# A minibinder against a Flavobacteriales nucleotidyl transferase domain protein

## The starting design and how it sat

The starting design was an 85-residue minibinder that lay with its fourth helix against a polymerase nucleotidyl transferase domain-containing protein from a Flavobacteriales bacterium. All structures and binding effects described here were computed, and none was measured.

Target sequence: MIQIESYRTGIMQLCDKNKVIKKLYFFGSVLTPRFDAMSSDIDVLIETEDMIPEEKGENLIALWDGLEKLFNRKVDLLTENSLRNPFLKKEIEQTRKLIYDGQSKQVFI

Starting binder: QKLLKNFNEEDKKILLLLAKILKEFKEKGLKPTADSLIKAFKKYAPNVDEKKVKHKAKQILVFWRQFDGDGDEWLDEAIEILEKQ

In silico complex, binder last:
């Protein structure tokens, strides 16, 4: 299992400068003992602030790149508004862990 | 659309191929990720800088998810626009 706690400062610094983030969650294998620190991707879900599409897209790409640099591994970044399958959405909502809240500017590790 | 107008010719070619690969993944029921799009792209165009391909794969996925969710209206329009240039 990845030691998420050691990334607190890096998460704060990356997320605080990115206006797109309303909430950032981990989900999937990163939250389980099955996570392979050597090879597993980190699944990240973003609840976004309202922005024009071009600005939102640019901020999400910068965040995606920043997360991969921070964790030194591949990240799969999804947005909450792209979850249209109700069964997948329900599963993610039941298993996700809030990591950063853009309103309170808090990291929850 | 306006989001696609400001790319140079090399970027447009990369985005066009990625968009077509993404459409094929959707038609076959394959899960599109940045990694899977990059791997498929390299089979067609192995000489393109991997960092540029990775960036463009993220761009196409972010825009597709933002406008279409699981649909393909934006993706079809993007392919049409990129082919005309």
């Amino acid at each position: 299992m990845i030691q998420i706690e050691s990334y607190r400062t890096g998460i704060m610094q990356l997320c605080d400068k990115n206006k797109v983030i309303k909430k950032l969650y981990f989900f999937g294998s990163v939250l389980t003992p099955r996570f392979d620190a050597m090879s597993s991707d980190i699944d990240v879900l973003i609840e976004t602030e309202d922005m024009i599409p071009e600005e939102k897209g640019e901020n999400l790409i910068a965040l995606w790149d920043g997360l991969e640099k921070l964790f030194n591994r591949k990240v799969d970044l999804l947005t909450e508004n792209s979850l249209r399958n109700p069964f997948l959405k329900k599963e993610i909502e039941q298993t996700r862990k809030l990591i950063y809240d853009g309103q309170s500017k808090q990291v929850f590790i | 659309q306006k989001l696609l107008k400001n790319f140079n010719e090399e970027d447009k070619k990369i985005l066009l191929l990625l968009a077509k690969i993404l459409k094929e993944f959707k038609e076959k029921g394959l899960k599109p990720t940045a990694d899977s799009l990059i791997k498929a792209f390299k089979k067609y165009a192995p000489n393109v800088d991997e960092k540029k391909v990775k960036h463009k794969a993220k761009q196409i996925l972010v825009f597709w998810r933002q406008f279409d969710g699981d649909g393909d209206e934006w993706l079809d329009e993007a392919i049409e626009i990129l082919e005309k240039q």

On binder helix 4, Lys54 formed a salt bridge with target Glu68, while Lys58 lay against target Trp64 and paired with Asp65 and Glu68. Binder Gln59 touched target Ile61, and Val62 rested on target Gly57, Leu60 and Trp64. Binder Arg65 reached a target strand, pairing with Asp76, hydrogen bonding to the Leu77 backbone and leaning on Leu78 and nearby Ser82. Binder Gln66 and Phe67 met target Pro53. Elsewhere, binder Leu3, Ala34 and Asp35 contacted target Glu54, Trp64 and Lys74, respectively.

## Helix 1 and the middle of helix 4

The binder bearing Gln1→Met/Leu3→Phe/His55→Gln was predicted to perform like the starting design, which remained the current lead. Phe3 gave up the leucine's contact with target Glu54, and neither Met1 nor Gln55 held a steady contact. Binder Phe63 settled onto target Gly57, possibly offsetting the loss.

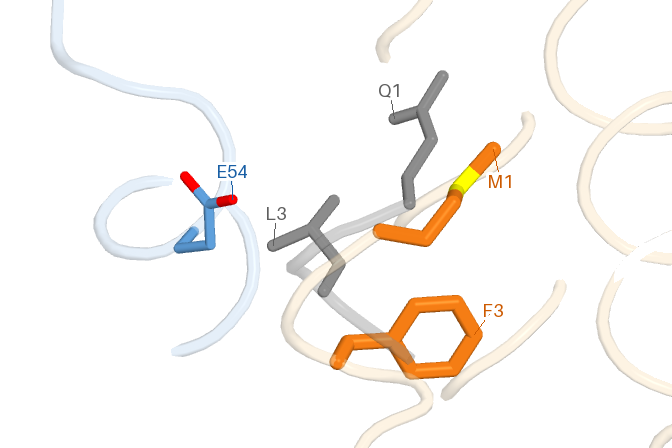
Leu3→Phe and Gln1→Met with target Glu54, showing old side chains in gray, new ones in orange and target residues in blue. Here and below, any dashes link polar atoms that lie close in one sampled model; the text goes by what most predictions agree on, which may be fewer bonds.

The short version for Lys26→Ser/Val62→Ile: likely no change in binding. Position 26 stayed off the interface. Ile62 kept target Leu60 and Trp64 and traded Gly57 for Ile61, while binder Gln66 lost its hold on target Pro53 and Lys56. The hydrophobic patch apparently had room for another methyl group.

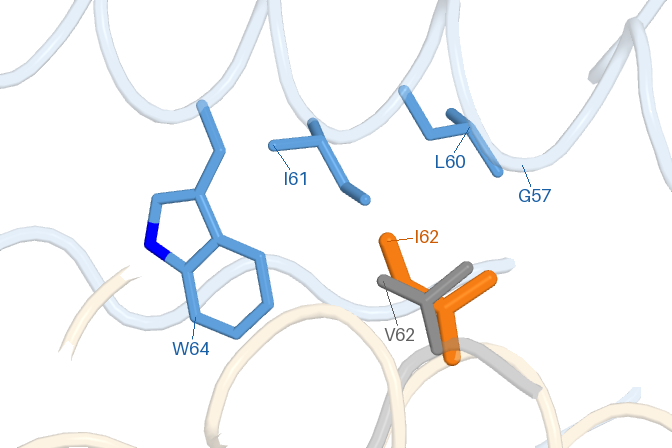
Val62→Ile against target Gly57, Leu60, Ile61 and Trp64.

When it came to Leu3→Gln/Lys58→Asn, predicted binding got far worse. The variant could not be placed reliably, so its contacts were unknown. Asparagine is short and neutral, and probably could not replace the lysine's reach across target Trp64 to Asp65 and Glu68, although the change at position 3 may have contributed.

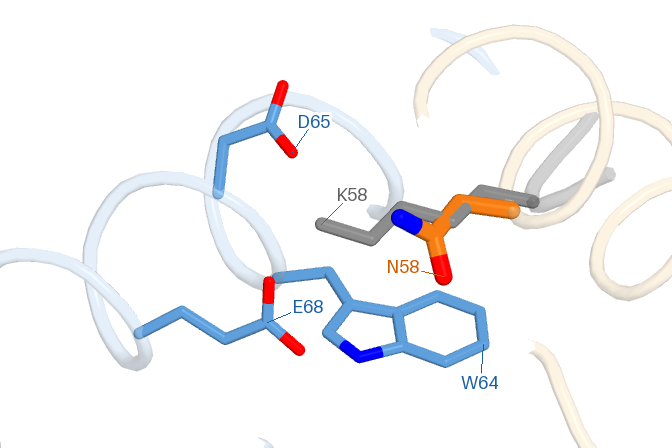
Lys58→Asn laid onto the earlier pose, with target Trp64, Asp65 and Glu68.

## Helix 4 and the loop beyond it

With Gln66→Glu/Phe67→Ile in place, modelled binding stayed level. Glu66 exchanged the glutamine's backbone hydrogen bond at target Pro53 for a salt bridge with Lys56, hydrogen bonds to Thr79 and Asn81, and packing that extended to Leu60. Binder Ile67 lost the phenylalanine's contact with target Pro53. New polar contacts must pay for shedding water, which may explain the lack of a net gain.

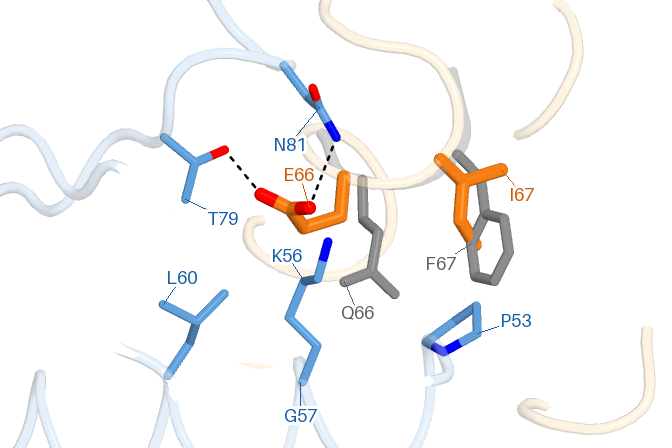
Gln66→Glu and Phe67→Ile near target Pro53, Lys56, Thr79 and Asn81.

The variant carrying Lys58→Tyr/Arg65→Leu was predicted to underperform the current lead by a wide margin. No dependable bound arrangement emerged. Both changes removed positive charges that had faced target carboxylates, Asp65 and Glu68 for the lysine and Asp76 for the arginine, so either could have been responsible.

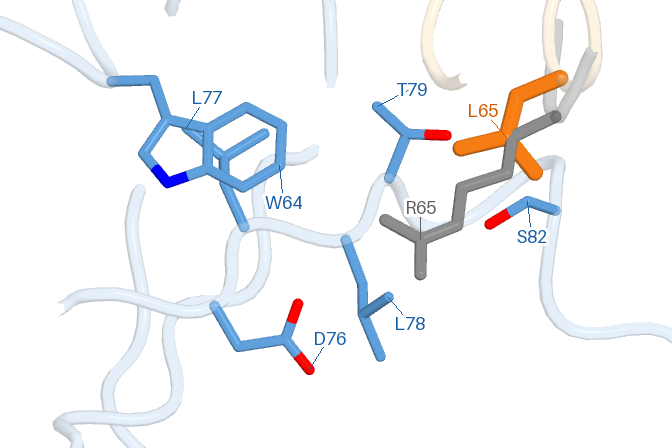
Arg65→Leu laid onto the earlier pose, with target Asp76, Leu77, Leu78 and Ser82.

In brief, Leu61→Met/Asp70→Ala likely meant far worse binding. Binder Leu61 had only grazed target Trp64, and Asp70 had only brushed target Ser82 and Arg84. The variant's position on the target was uncertain, and those faint contacts did not explain so large a loss.

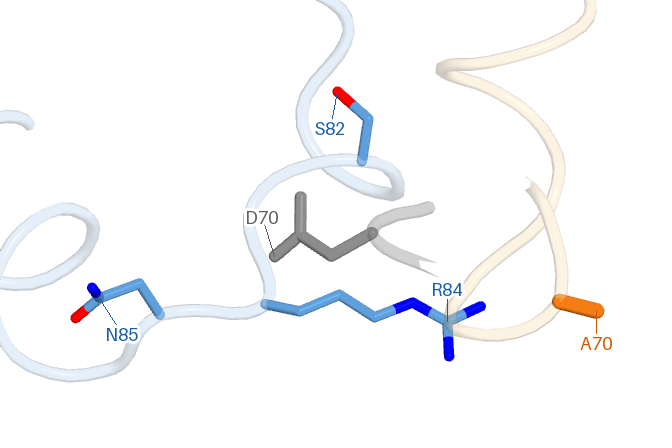
Asp70→Ala laid onto the earlier pose, with target Ser82, Arg84 and Asn85.

As for Leu61→Ala/Gln66→Ile/Asp70→Asn, computed binding got much worse, with no trustworthy complex to inspect. Isoleucine could not donate the glutamine's hydrogen bond to the target Pro53 backbone. This variant also altered binder positions 61 and 70 again, suggesting that one or both helped maintain the binding shape.

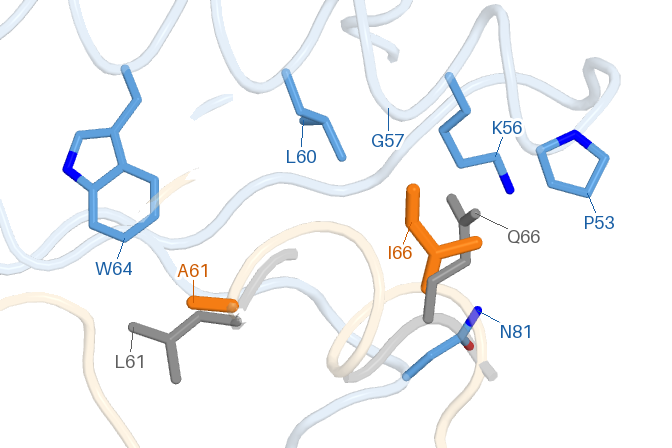
Gln66→Ile and Leu61→Ala with target Pro53, Lys56, Leu60 and Trp64.

With Leu3→Trp/Lys54→Tyr/Gln66→Val in place, predicted binding rose sharply, and this variant became the current lead. Tyr54 replaced the salt bridge to target Glu68 with a hydrogen bond and lay against both Glu68 and Lys74. An aromatic ring can cover the aliphatic stems of such charged residues while its hydroxyl keeps a polar link. Val66 retained packing on target Pro53 and Lys56 without the backbone hydrogen bond, so that bond appeared dispensable. Trp3 made no lasting contact, and binder Phe63 gained target Gly57. No single change could be credited.

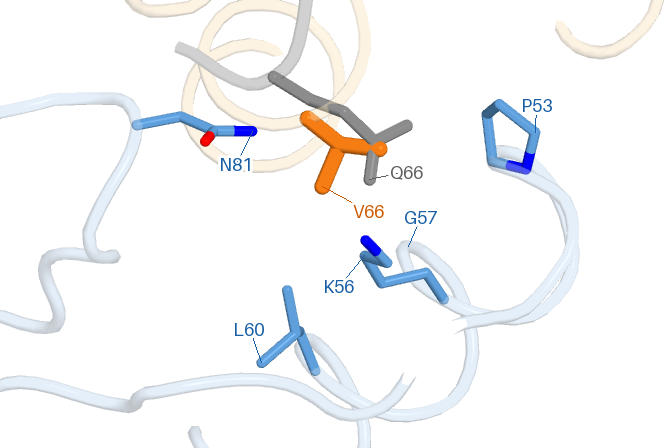
Gln66→Val with target Pro53, Lys56, Gly57, Leu60 and Asn81.

## Along the target helix, from Pro53 to Glu68

The binder bearing Phe63→Arg/Phe67→Ala was expected to perform like the current lead and was not carried forward. Arg63 swapped packing on target Gly57 and Ile61 for a salt bridge with Glu58. Ala67 no longer reached target Pro53, and binder Asp35 lost its packing on target Lys74. The new charge pair may have roughly balanced the lost surface.

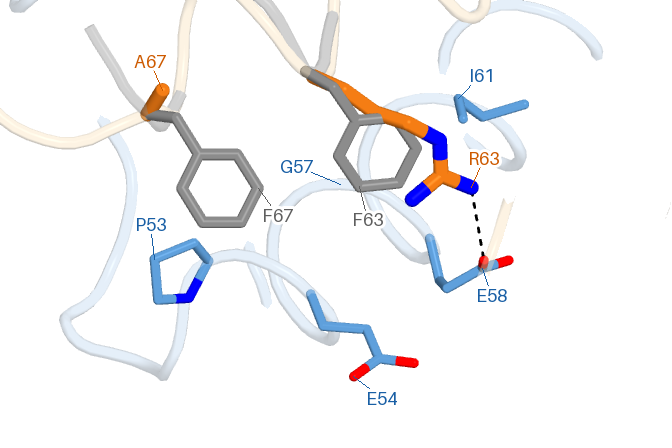
Phe63→Arg and Phe67→Ala with target Pro53, Gly57, Glu58 and Ile61.

The short version for Lys2→Tyr/Lys58→Tyr: likely far worse binding. The variant found no convincing seat on the target. Binder Lys2 had scarcely touched target Glu54, so the stronger suspect was position 58, where a ring might cover target Trp64 but could not match the charge of Asp65 and Glu68.

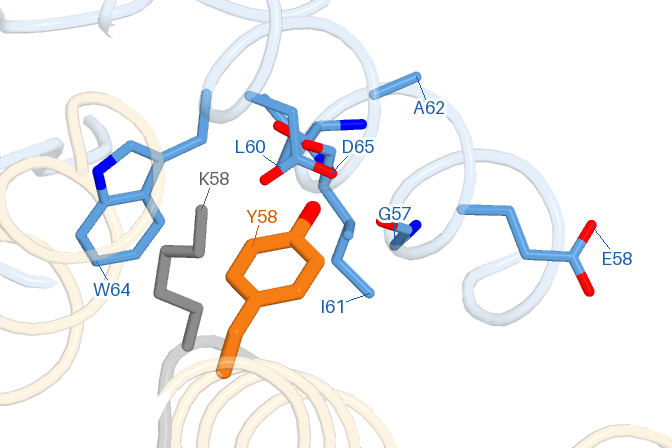
Lys58→Tyr laid onto the earlier pose, with target Ile61, Trp64 and Asp65.

When it came to Lys31→Tyr/Lys58→Gln/Leu61→Tyr, modelled binding got far worse, and the bound geometry was unresolved. Binder Lys31 had made no steady contact. Glutamine kept much of the length of Lys58 but none of its charge, and tyrosine added bulk where the current lead's Leu61 rested on target Trp64. Either might have disrupted the site.

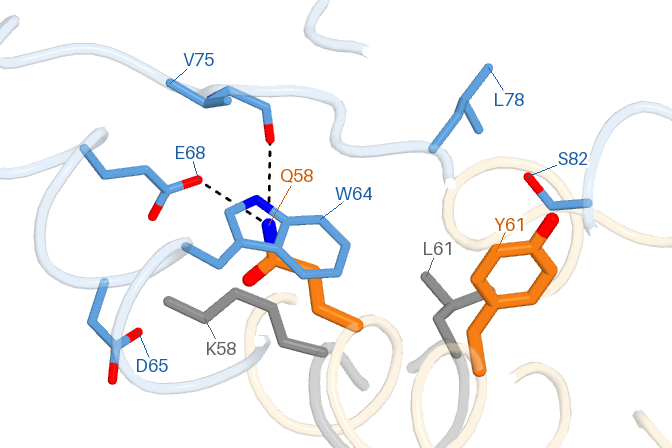
Lys58→Gln and Leu61→Tyr with target Trp64, Asp65 and Glu68.

## The target strand and the neighbouring hydrophobic patch

With Leu61→Ile/Arg65→Val in place, predicted binding fell. Binder Ile61 lost contact with target Trp64. Val65 only skimmed target Thr79, Asn81 and Ser82, whereas the arginine had hydrogen bonded to the Leu77 backbone and lain on Leu78. A short nonpolar side chain seemed ill suited to that strand edge.

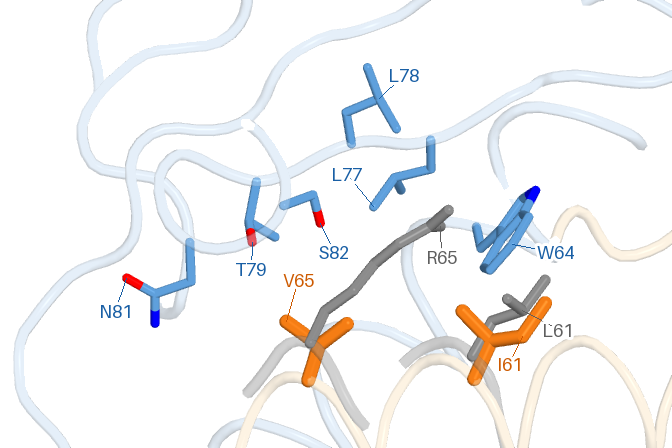
Arg65→Val and Leu61→Ile with target Trp64, Leu77, Leu78 and Ser82.

The variant bearing Arg65→Lys/Val66→Ile greatly underperformed the current lead in the predictions. Lys65 touched target Ser82 but lost Leu77 and Leu78, and binder Leu61 came off target Trp64. Ile66 added target Leu60, and binder His55 gained a hydrogen bond to target Asp65, without making up the difference. This suggested that position 65 needed arginine's reach and flat guanidinium group as well as its charge, though Ile66 could have shared the blame.

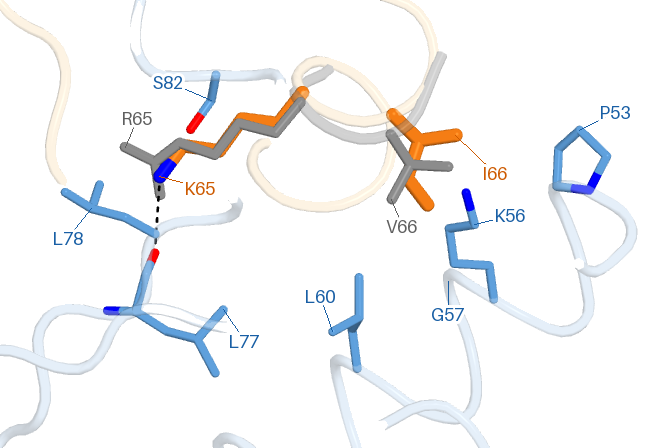
Arg65→Lys and Val66→Ile with target Pro53, Leu60, Leu77, Leu78 and Ser82.

In short, His55→Gln/Val62→Ile gave better predicted binding and became the current lead. Gln55 hydrogen bonded to target Asp65, which the histidine had only grazed. Ile62 touched the same target residues as the valine, Gly57, Leu60, Ile61 and Trp64, perhaps filling the space more snugly. Each change had appeared earlier in a neutral variant, so the benefit may have depended on their pairing or on the surrounding sequence.

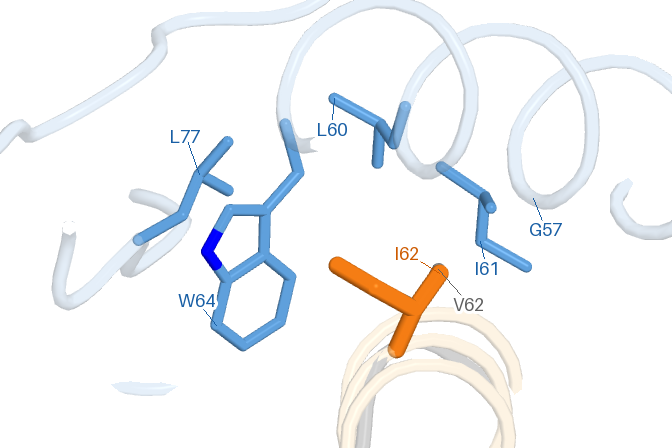
Val62→Ile with target Gly57, Leu60, Ile61, Trp64 and Leu77.

## Around target Glu58, Pro53 and Asp76

As for Leu15→Met/Phe63→Arg/Glu77→Lys, computed binding got worse. Arg63 again traded packing on target Gly57 and Ile61 for a salt bridge with Glu58, and binder Arg65 regained target Asp76. However, binder Gln55, Gly69 and Asp70 lost their links to target Asp65, Arg84 and Ser82, respectively. Positions 15 and 77 had no steady target contact, so any effect of theirs was presumably indirect.

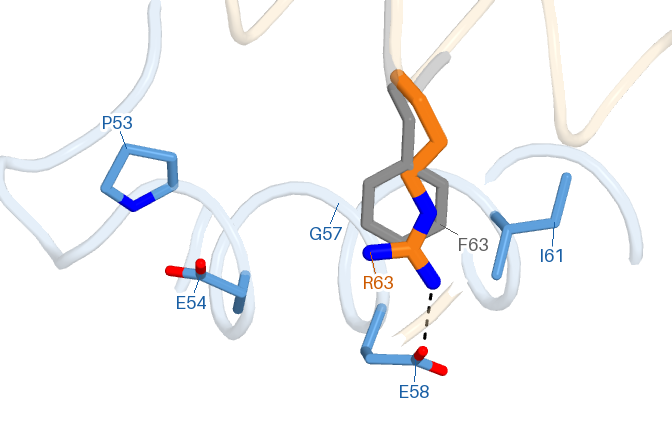
Phe63→Arg with target Glu54, Gly57, Glu58 and Ile61.

With Phe63→Arg/Asp68→Gly in place, modelled binding rose, and the variant became the current lead. Here Arg63 paired with target Glu58 while staying against Gly57. Binder Arg65 recovered its salt bridge with target Asp76, and Ile62 reached target Leu77. Gly68 lost the backbone hydrogen bond to target Arg84, and binder Thr33, Ala34 and Gln55 let go of target Asp76, Trp64 and Asp65, respectively. Binder Asp35 also came close to the like-charged target Asp41. Since Arg63 had brought no gain in other combinations, glycine may have helped by loosening the loop or removing a negative charge near an acidic surface.

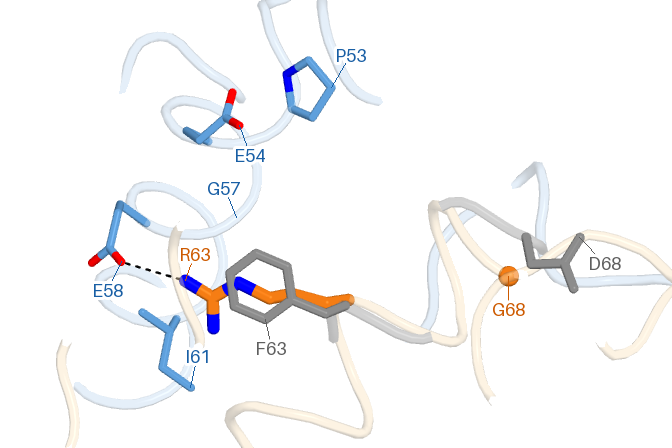
Phe63→Arg and Asp68→Gly with target Pro53, Gly57, Glu58 and Ile61.

The binder bearing Asn6→Arg/Phe67→Met was predicted to outperform the current lead and replaced it. Where the asparagine had made no steady contact, Arg6 tied helix 1 to target Glu58 through a salt bridge. Met67 kept target Pro53 but released Lys56. Binder Val66 shifted from target Thr79 to Pro53 and Lys56, Ile62 shifted from target Leu77 to Ile61, and Asp35 lost packing on target Lys74. The added charge pair and the repacking around a flexible methionine were both plausible contributors.

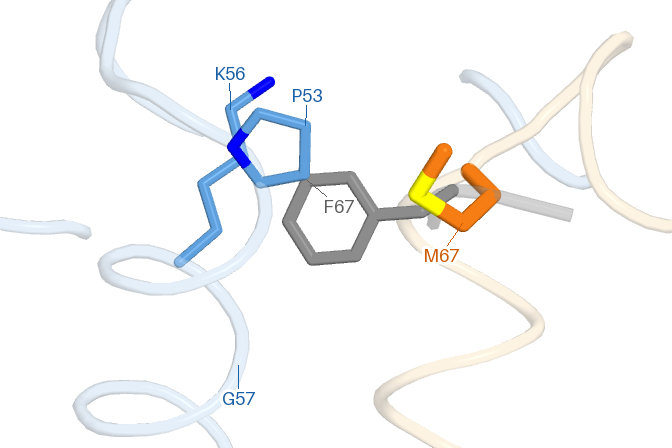
Phe67→Met with target Pro53, Lys56 and Gly57.

The short version for Arg6→Glu/Arg65→Lys: likely far worse binding. Glu6 lost the salt bridge with target Glu58, whose charge it now shared. Lys65 merely brushed target Leu77 and Leu78, losing the Asp76 salt bridge and the backbone hydrogen bond. Binder Arg63 also left target Gly57, and the Val66 backbone lost its hydrogen bond to target Asn81. Lysine again seemed a poor substitute, although the charge reversal could have mattered too.

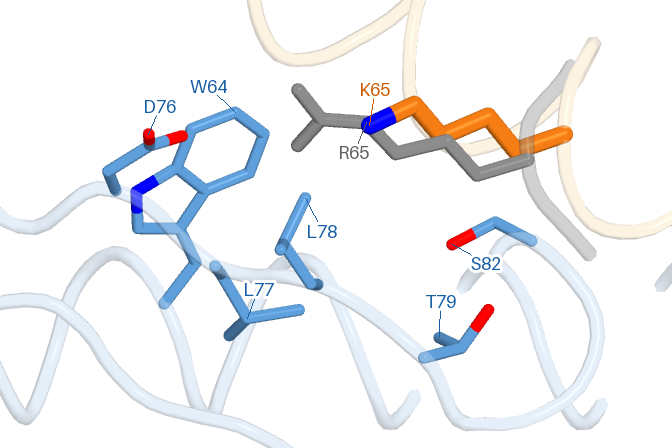
Arg65→Lys with target Asp76, Leu77, Leu78 and Ser82.

## The interface as a whole

The best design overall was the variant that introduced Asn6→Arg/Phe67→Met. It also carried Leu3→Trp/Lys54→Tyr/Gln66→Val, His55→Gln/Val62→Ile and Phe63→Arg/Asp68→Gly. Its predicted binding was far better than that of the start, and its interface was modelled with confidence.

Final binder: QKWLKRFNEEDKKILLLLAKILKEFKEKGLKPTADSLIKAFKKYAPNVDEKKVYQKAKQILIRWRVMGGDGDEWLDEAIEILEKQ

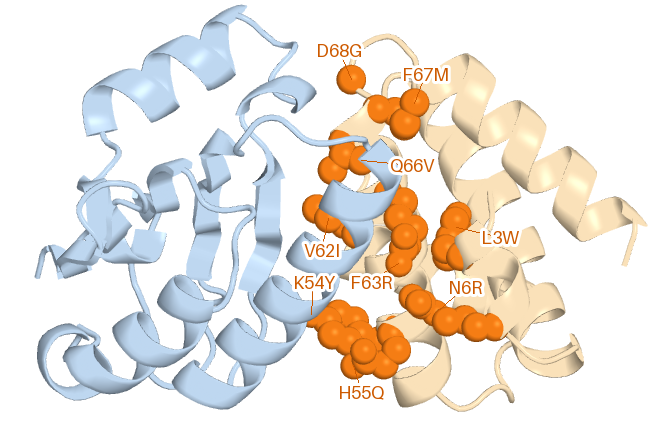
The whole final complex, with the target in pale blue, the binder in pale orange and side chains that differ from the start as orange spheres.

The predictions favored a binder helix with a hydrophobic center and positive charges around it. The center suited a branched aliphatic residue at 62, isoleucine in the final design, over target Leu60, Ile61 and Trp64, with Gln59 alongside. Nonpolar Val66 and Met67 covered target Pro53, and at the other end Tyr54 offered a ring and a hydroxyl to target Glu68 and packing to Lys74.

The clearest preferences were for binder Lys58, spanning target Trp64 to Asp65 and Glu68, and binder Arg65, holding target Asp76 and the Leu77 backbone. Arginines at 6 and 63 suited target Glu58, although the value of Arg63 depended on its companions.

The predictions argued against a neutral residue at 58, a shorter one at 65 (even lysine) and an acid at 6. They also favored leaving binder Leu61 and Asp70 alone, despite their modest contacts. Because every variant combined changes, these preferences remained inferences, strongest where different substitutions at one position pointed the same way.